The binder covered a surface of the bacterial acetyltransferase YpeA that ran from a strand bearing both acidic and nonpolar side chains, across neighbouring loops, to the ends of two helices. The binder itself was a largely helical miniprotein of 86 residues.

Target sequence: MSKVSTTDGVQASEPAVIDEIRDADVEHVVALWETCGLARPWNDPHRDVDDARRNPTSTVLVAREQDAVVGTVLAGYEGHRGWLYYVAVAPDRQGTGLGRRLVAAAEDWLRGAGAHKVRLMVRTTNTGVLGFYASLGYADAECTVLGRDLSR

Starting binder sequence: GLSSKEKYEIVMKALEELTMEKLRQFIKVFLYRNGLPPIERLGDYSDEEIAKIFEELAEKYLDEAFEEFRKRHPELYEEVAKEVLQ

In silico complex, binder last:
């Protein structure tokens, strides 16, 4: 009975620990991104992890329950703004406050890297998440995002 | 100004008070900002290895580590400095 309760304090195991990604996490992180619908065919998630780890002002933070990956956030500071990507929570941990903890950890990380502001992008087809970010103090930046592929 | 002993005590108290995630971040950004060789894959170092790396950086680059801590963690710095300097 109590083992099926994940976050309501009835039978809490150790809370998830949020820390830097390890090599052993990488395949689990990519799998979580696929489960959460964040992996796109035009992006290579292994490269995204590698690049974030190599860049001195970016990181991938992982929430782990013991060694099980239950959440992620990729945070990057390019010298002007902090950015969040790949905010993911395992489906059976959604609605438990873990996403809020991950965003807060990323914001603290970005402050330490020197960022004064943070942004993220929400696809127009994913409006269901807007309430979550609004509850964390995020607001519409009133910008249109335009892109160009530089690989071609 | 603070003595080297006082700076060291403050920085070493920061080691006790920061989470491991913040210690890894501190090391990564510190090496970058001070033009030192990077340490890759900091998540794969054990907590004990991270603590030792931080300690070695604090010993070798005390003034720089002190200023990075004070600048990046100003509220914790005030708490720790008050305790150390009484």

All structures and binding effects described here were predicted by a model, and none was measured in an experiment. Each design carried one substitution and was compared with the working design, meaning the best sequence up to that point.

D44F replaced a binder loop aspartate that formed a salt bridge with target Arg53, lay against target Arg22 and Asp23, and hydrogen-bonded to the Asp23 backbone despite their like charges. Predicted binding was much weaker. The variant could not be placed reliably on the target, possibly because a bulky nonpolar ring could not replace the polar interactions at this charged site.

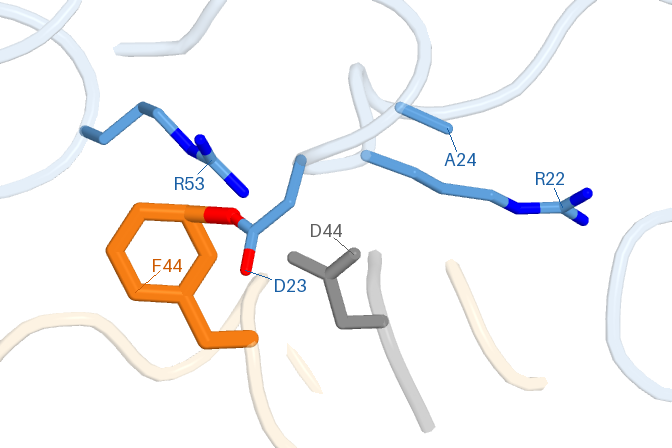
D44F beside target Arg22, Asp23 and Arg53, with the old side chain in gray, the new one in orange and target residues in blue. Dashes in these pictures mark polar contacts in a single prediction; some don't hold up in repeat predictions, and the text doesn't count them.

Y77F removed the hydroxyl from a tyrosine in the binder's fifth helix that had no consistent contact with the target. The substitution was predicted to be tolerated, with no clear gain, and was not kept. Phe77 also stayed out of the interface, which probably explained the indifference.

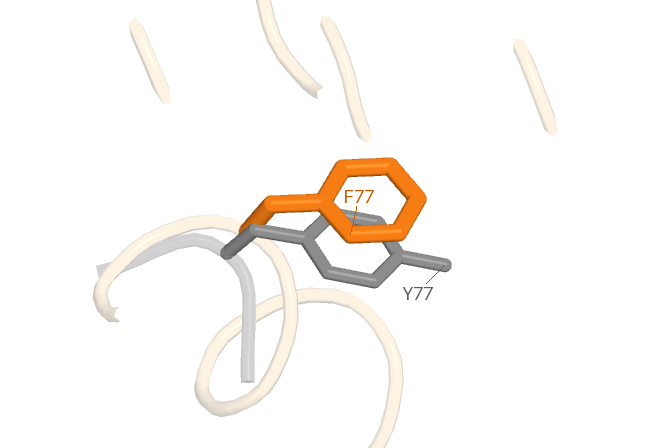
Y77F, with no target residue near enough to be drawn.

E21K reversed a charge in the binder's second helix, where Glu21 rested against target Asp19 and Leu61 and lay near the like charge of target Glu20. Predicted affinity decreased, and no dependable binding arrangement emerged. Although a positive charge might seem suited to acidic neighbours, the result suggested that charge complementarity was not the main need here.

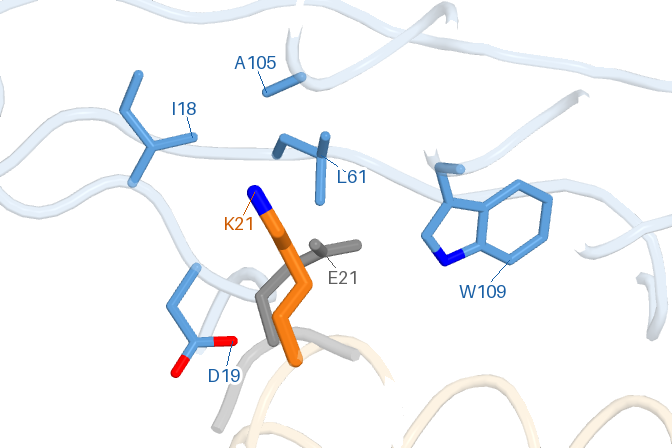
E21K among target Ile18, Asp19, Leu61 and Trp109.

E21I put a branched hydrocarbon in place of that same glutamate beside target Asp19, Glu20 and Leu61. Predicted binding was stronger, and this became the working design. Ile21 packed against target Ile18 and Asp19, while binder Tyr32 lost its contact with target Thr57. Isoleucine probably suited this partly nonpolar patch better than either charged residue, and it also removed the repulsion from Glu20.

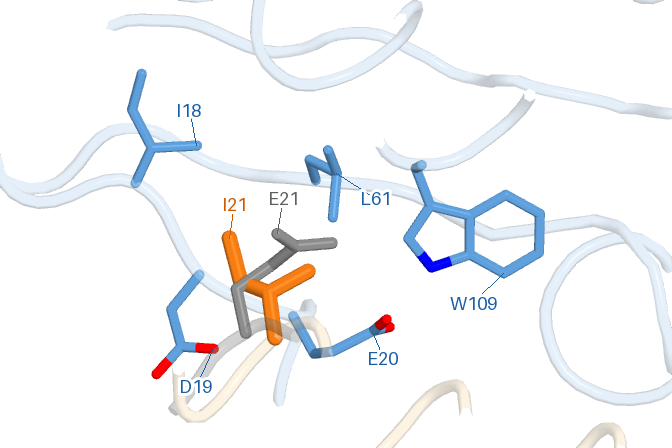
E21I with target Ile18, Asp19, Glu20 and Leu61.

Y32L exchanged an aromatic side chain for an aliphatic one farther along the second helix, where binder Tyr32 leaned on target Pro56. The substitution was predicted to be damaging. Leu32 still touched Pro56, so the contacts alone did not explain the loss, although a flat aromatic face often fits against a proline ring better than a branched chain does.

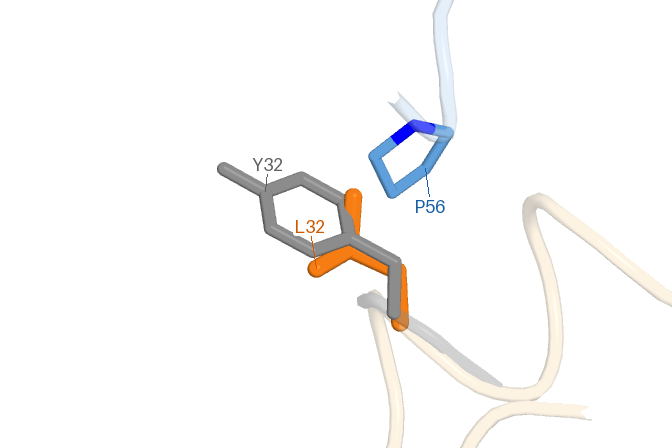
Y32L next to target Pro56.

K22Q neutralised a lysine in the binder's second helix that lay against target Asp108 and formed a salt bridge with it. Predicted affinity increased greatly, and K22Q joined E21I in the working design. Gln22 hydrogen-bonded to Asp108. Target Gly112 also regained a backbone hydrogen bond from binder Gln25 and picked up a contact with binder Arg72. An exposed salt bridge often contributes little because water competes for both charges, and the neutral amide may have let the binder settle more closely against this target helix.

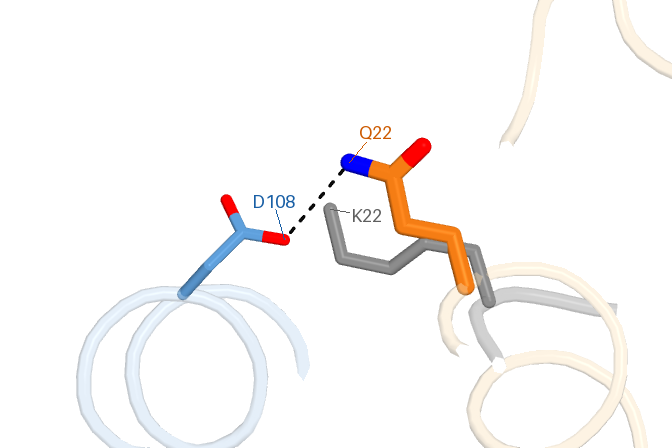
K22Q next to target Asp108.

D44Y introduced tyrosine at the binder loop position where aspartate paired with target Arg53 and contacted target Arg22 and Asp23. This was predicted to be severely damaging, and the bound position of the variant was uncertain. As with phenylalanine, a large ring seemed a poor substitute for a compact carboxylate, even with a hydroxyl at its tip.

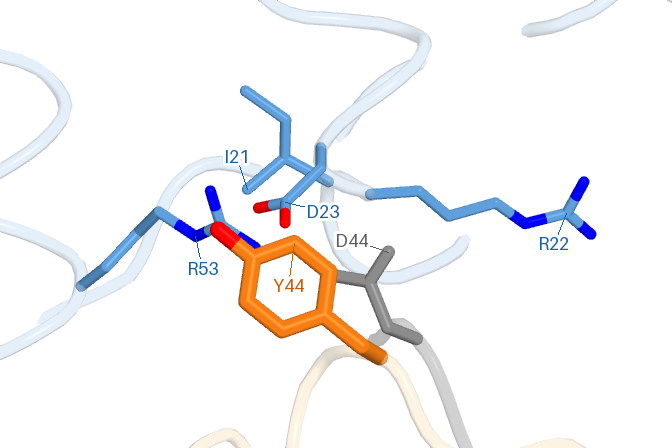
D44Y laid onto the earlier design's pose, with target Ile21, Arg22, Asp23 and Arg53.

I21K placed a lysine where binder Ile21 packed against target Ile18 and Asp19. Predicted binding was far weaker. Lys21 lay among target Ile18, Leu61 and Ala105, all nonpolar. The likely cost was drawing a charged group away from water without a partner, consistent with the earlier lysine result at this position.

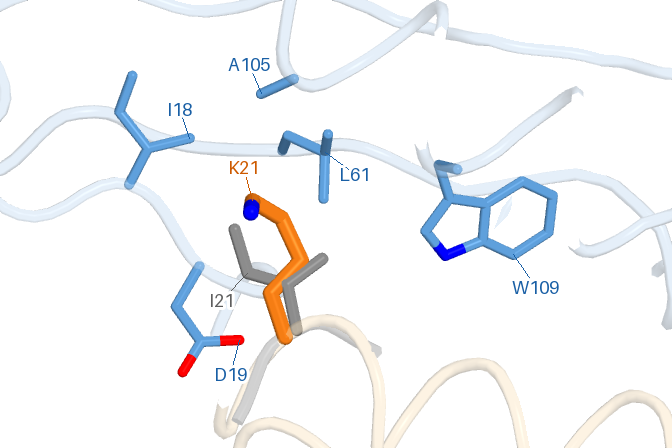
I21K among target Ile18, Asp19, Leu61 and Ala105.

R72T shortened the arginine in the binder's fourth helix that touched target Gly112. Predicted affinity was essentially unchanged, and the working design retained arginine. Thr72 reached Gly112 as well, suggesting that this contact needed neither a long side chain nor a positive charge.

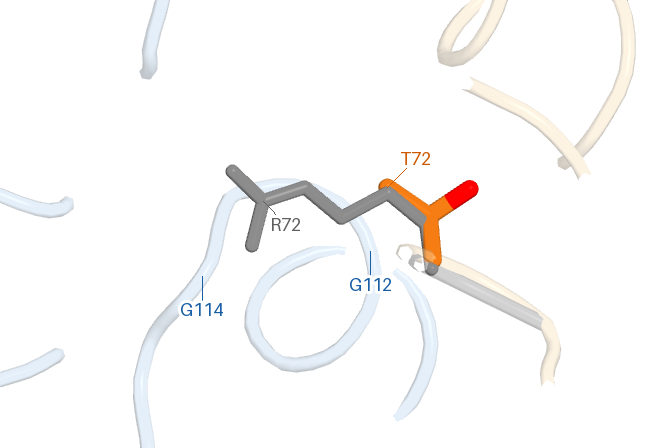
R72T near target Gly112 and Gly114.

Q25W altered the middle of the second helix, where binder Gln25 fitted against target Trp109 and Gly112 and hydrogen-bonded to the backbone of each. Predicted affinity decreased sharply. The model found no convincing complex, plausibly because the indole was too large for the space and could not reproduce the amide's hydrogen bonds.

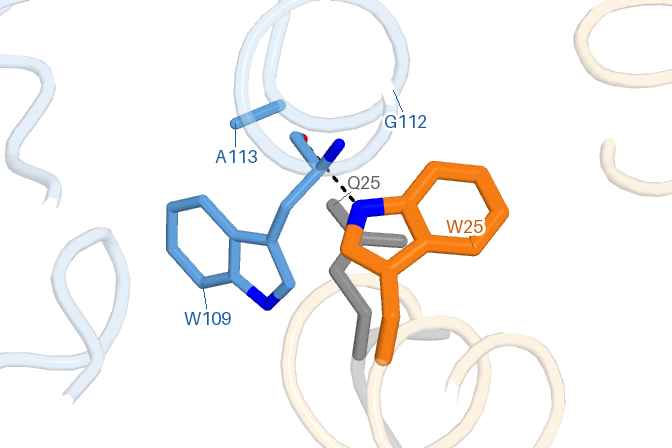
Q25W with target Trp109, Gly112 and Ala113.

R24P put proline into the second helix in place of binder Arg24, which formed a salt bridge with target Asp19 and rested on target Glu20. The substitution was predicted to be highly damaging, and no binding mode could be assigned with confidence. Proline both removed the charge pair and lacked the backbone hydrogen that a regular helix needs, so lost contacts and helix distortion could not be separated as causes.

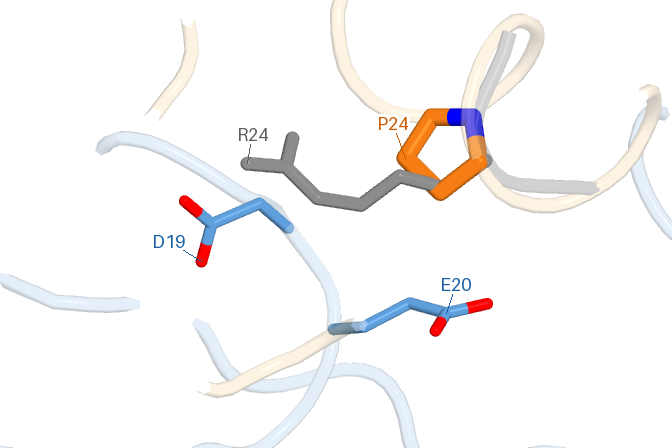
R24P beside target Asp19 and Glu20.

Y32F removed the hydroxyl of binder Tyr32, which in the current working design touched both Pro56 and Thr57 of the target. Predicted binding stayed about the same, and tyrosine was retained. Phe32 preserved both contacts, implying that the ring did the useful work and the hydroxyl added little.

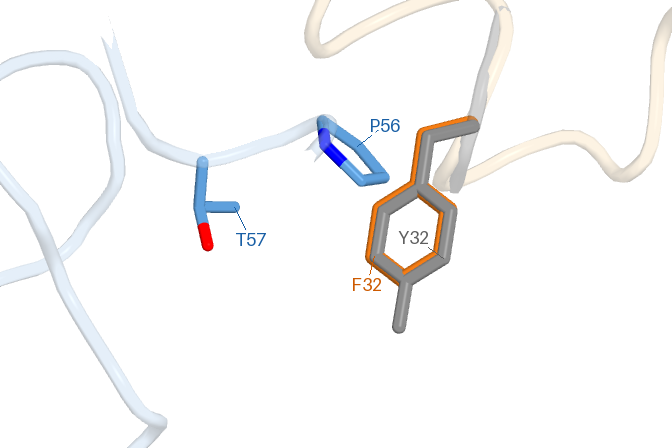
Y32F against target Pro56 and Thr57.

Y32L, now made in the E21I/K22Q background, replaced the same ring lying over target Pro56 and Thr57. Predicted binding was much weaker. Leu32 reached only Pro56, and binder Gln25 lost its hydrogen bond to the backbone of target Gly112. Together with the phenylalanine design, both leucine designs pointed to a preference for an aromatic surface against this target loop.

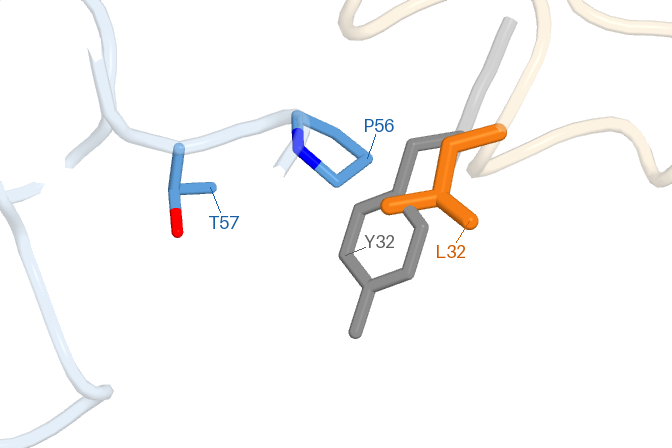
Y32L with target Pro56 and Thr57.

K28D shortened binder Lys28 and reversed its charge. From the second helix, this lysine lay along target Pro56 and hydrogen-bonded to the backbone of target Ala52, Arg53, Asn55 and Ser58. A large decrease in predicted affinity followed. Asp28 only grazed Pro56, and the backbone hydrogen bonds from binder Gln25 to target Gly112 and from binder Arg33 to target Ala113 disappeared, as did a like-charge approach of binder Asp47 to target Asp19. The lysine's ammonium group probably suited a cluster of carbonyl oxygens that a short, negative side chain could neither reach nor donate hydrogen bonds to.

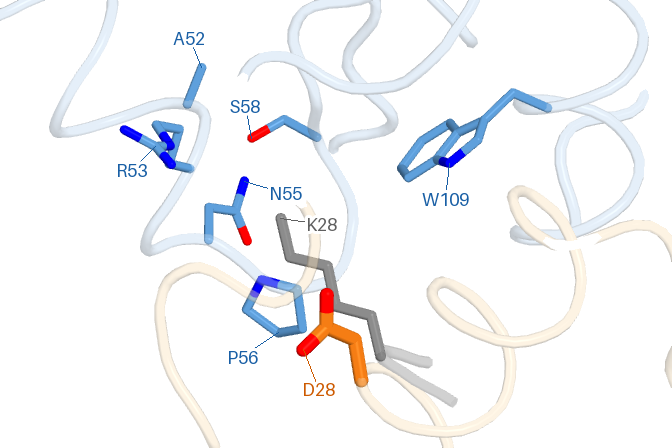
K28D with target Ala52, Arg53, Asn55, Pro56 and Ser58.

D44S substituted a small, neutral, polar residue for the binder aspartate that bridged to target Arg53 and sat against target Arg22 and Asp23. Predicted binding was weaker, though the loss was smaller than with the aromatic residues. Ser44 kept the hydrogen bond to the Asp23 backbone and made others to Asp23 and Arg53, while binder Arg41 gained a contact with Arg53. Serine apparently fitted the site, but its hydrogen bonds did not seem to make up for the salt bridge.

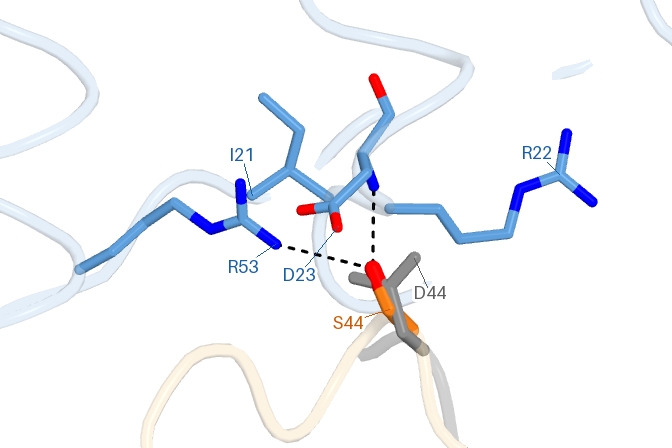
D44S beside target Ile21, Arg22, Asp23 and Arg53.

T19S removed a methyl group from binder Thr19, a loop residue with no persistent partner on the target. The substitution was predicted to be tolerated but offered no advantage and was not carried forward. Ser19 likewise made no lasting contact, in keeping with a conservative change outside the interface.

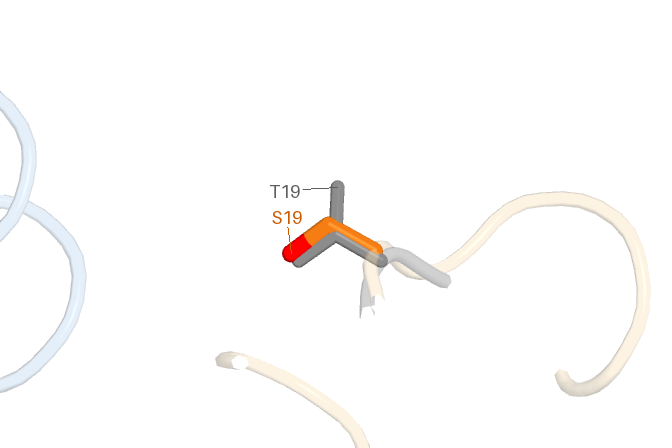
T19S, with no target residue close enough to show.

R33I replaced binder Arg33, a second-helix residue that hydrogen-bonded to the backbone of target Ala113. Predicted affinity decreased. Ile33 made no stable contact, and target Gly112 lost both its hydrogen bond from binder Gln25 and its contact with binder Arg72, although binder Ile21 now touched target Leu61. The long hydrogen-bond donor may have helped hold the binder against the end of the target helix.

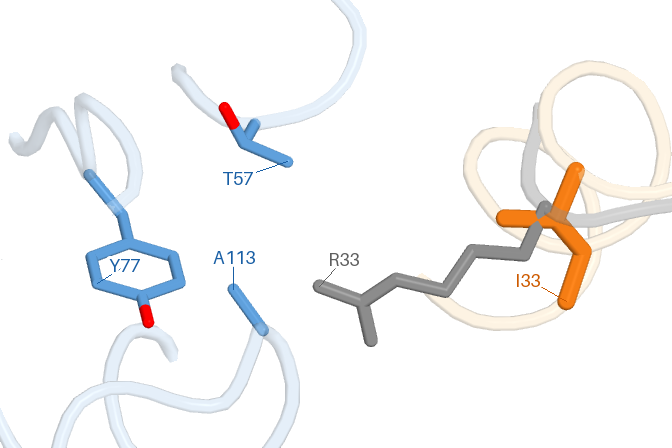
R33I with target Thr57, Tyr77 and Ala113.

L18M exchanged a branched side chain for a more flexible one at binder Leu18, a loop residue that did not consistently touch the target. The substitution was predicted to be advantageous and entered the working design. Met18 made no regular target contact either, so the interface contacts did not explain the gain. An effect on the binder's own packing was one possibility.

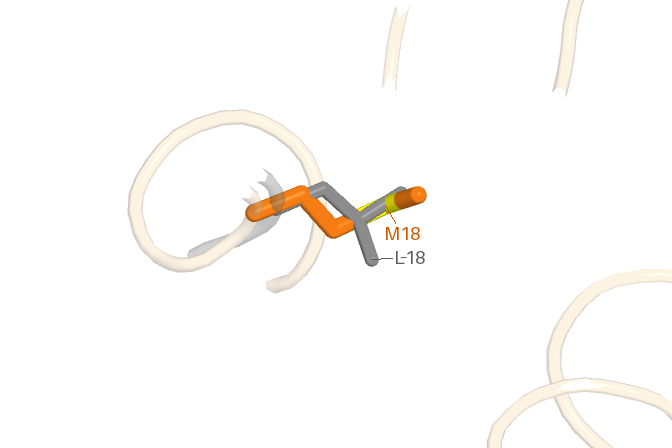
L18M, with no target residue within drawing range.

The best design overall was L18M/E21I/K22Q, whose predicted binding was much stronger than that of the starting design and whose interface was modelled with confidence.

Final binder sequence: GLSSKEKYEIVMKALEEMTMIQLRQFIKVFLYRNGLPPIERLGDYSDEEIAKIFEELAEKYLDEAFEEFRKRHPELYEEVAKEVLQ

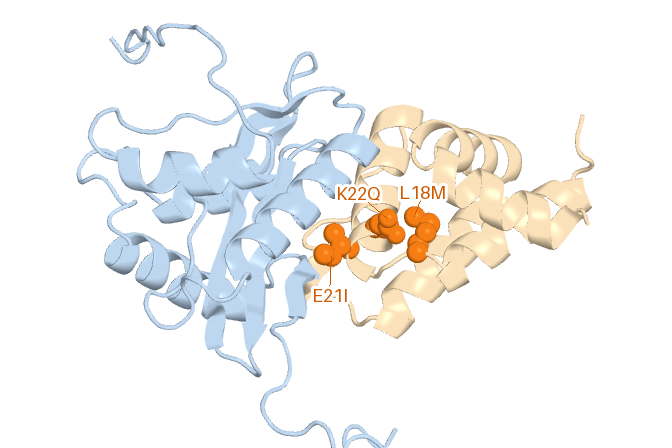
The whole final complex, with the target in pale blue, the binder in pale orange and the L18M/E21I/K22Q side chains as orange spheres.

Taken together, the predictions favoured a binder whose second helix carried most of the interface and offered hydrogen-bond donors to exposed target backbone. Binder Lys28 served the target stretch from Ala52 to Ser58, binder Gln25 served target Trp109 and Gly112, and binder Arg33 served target Ala113. Around them, the preferred binder residues were a nonpolar isoleucine at position 21 against target Ile18, a neutral glutamine rather than lysine at 22 facing target Asp108, and either tyrosine or phenylalanine at 32 over target Pro56. Salt bridges from binder Asp44 to target Arg53 and from binder Arg24 to target Asp19 completed the pattern, although Arg24 was compared only with proline. Methionine was favoured at binder position 18 for reasons that remained unclear, while positions 19, 72 and 77 accepted the replacements tried.

The predictions disfavoured a charge at binder position 21, bulky rings at 25 or 44, proline at 24, an acidic residue at 28, and aliphatic replacements at 32 or 33. Even a small polar residue at 44 fell short of aspartate. A nearby acidic target residue was not in itself a reason to use lysine, since uncharged side chains gave stronger predicted binding at both 21 and 22.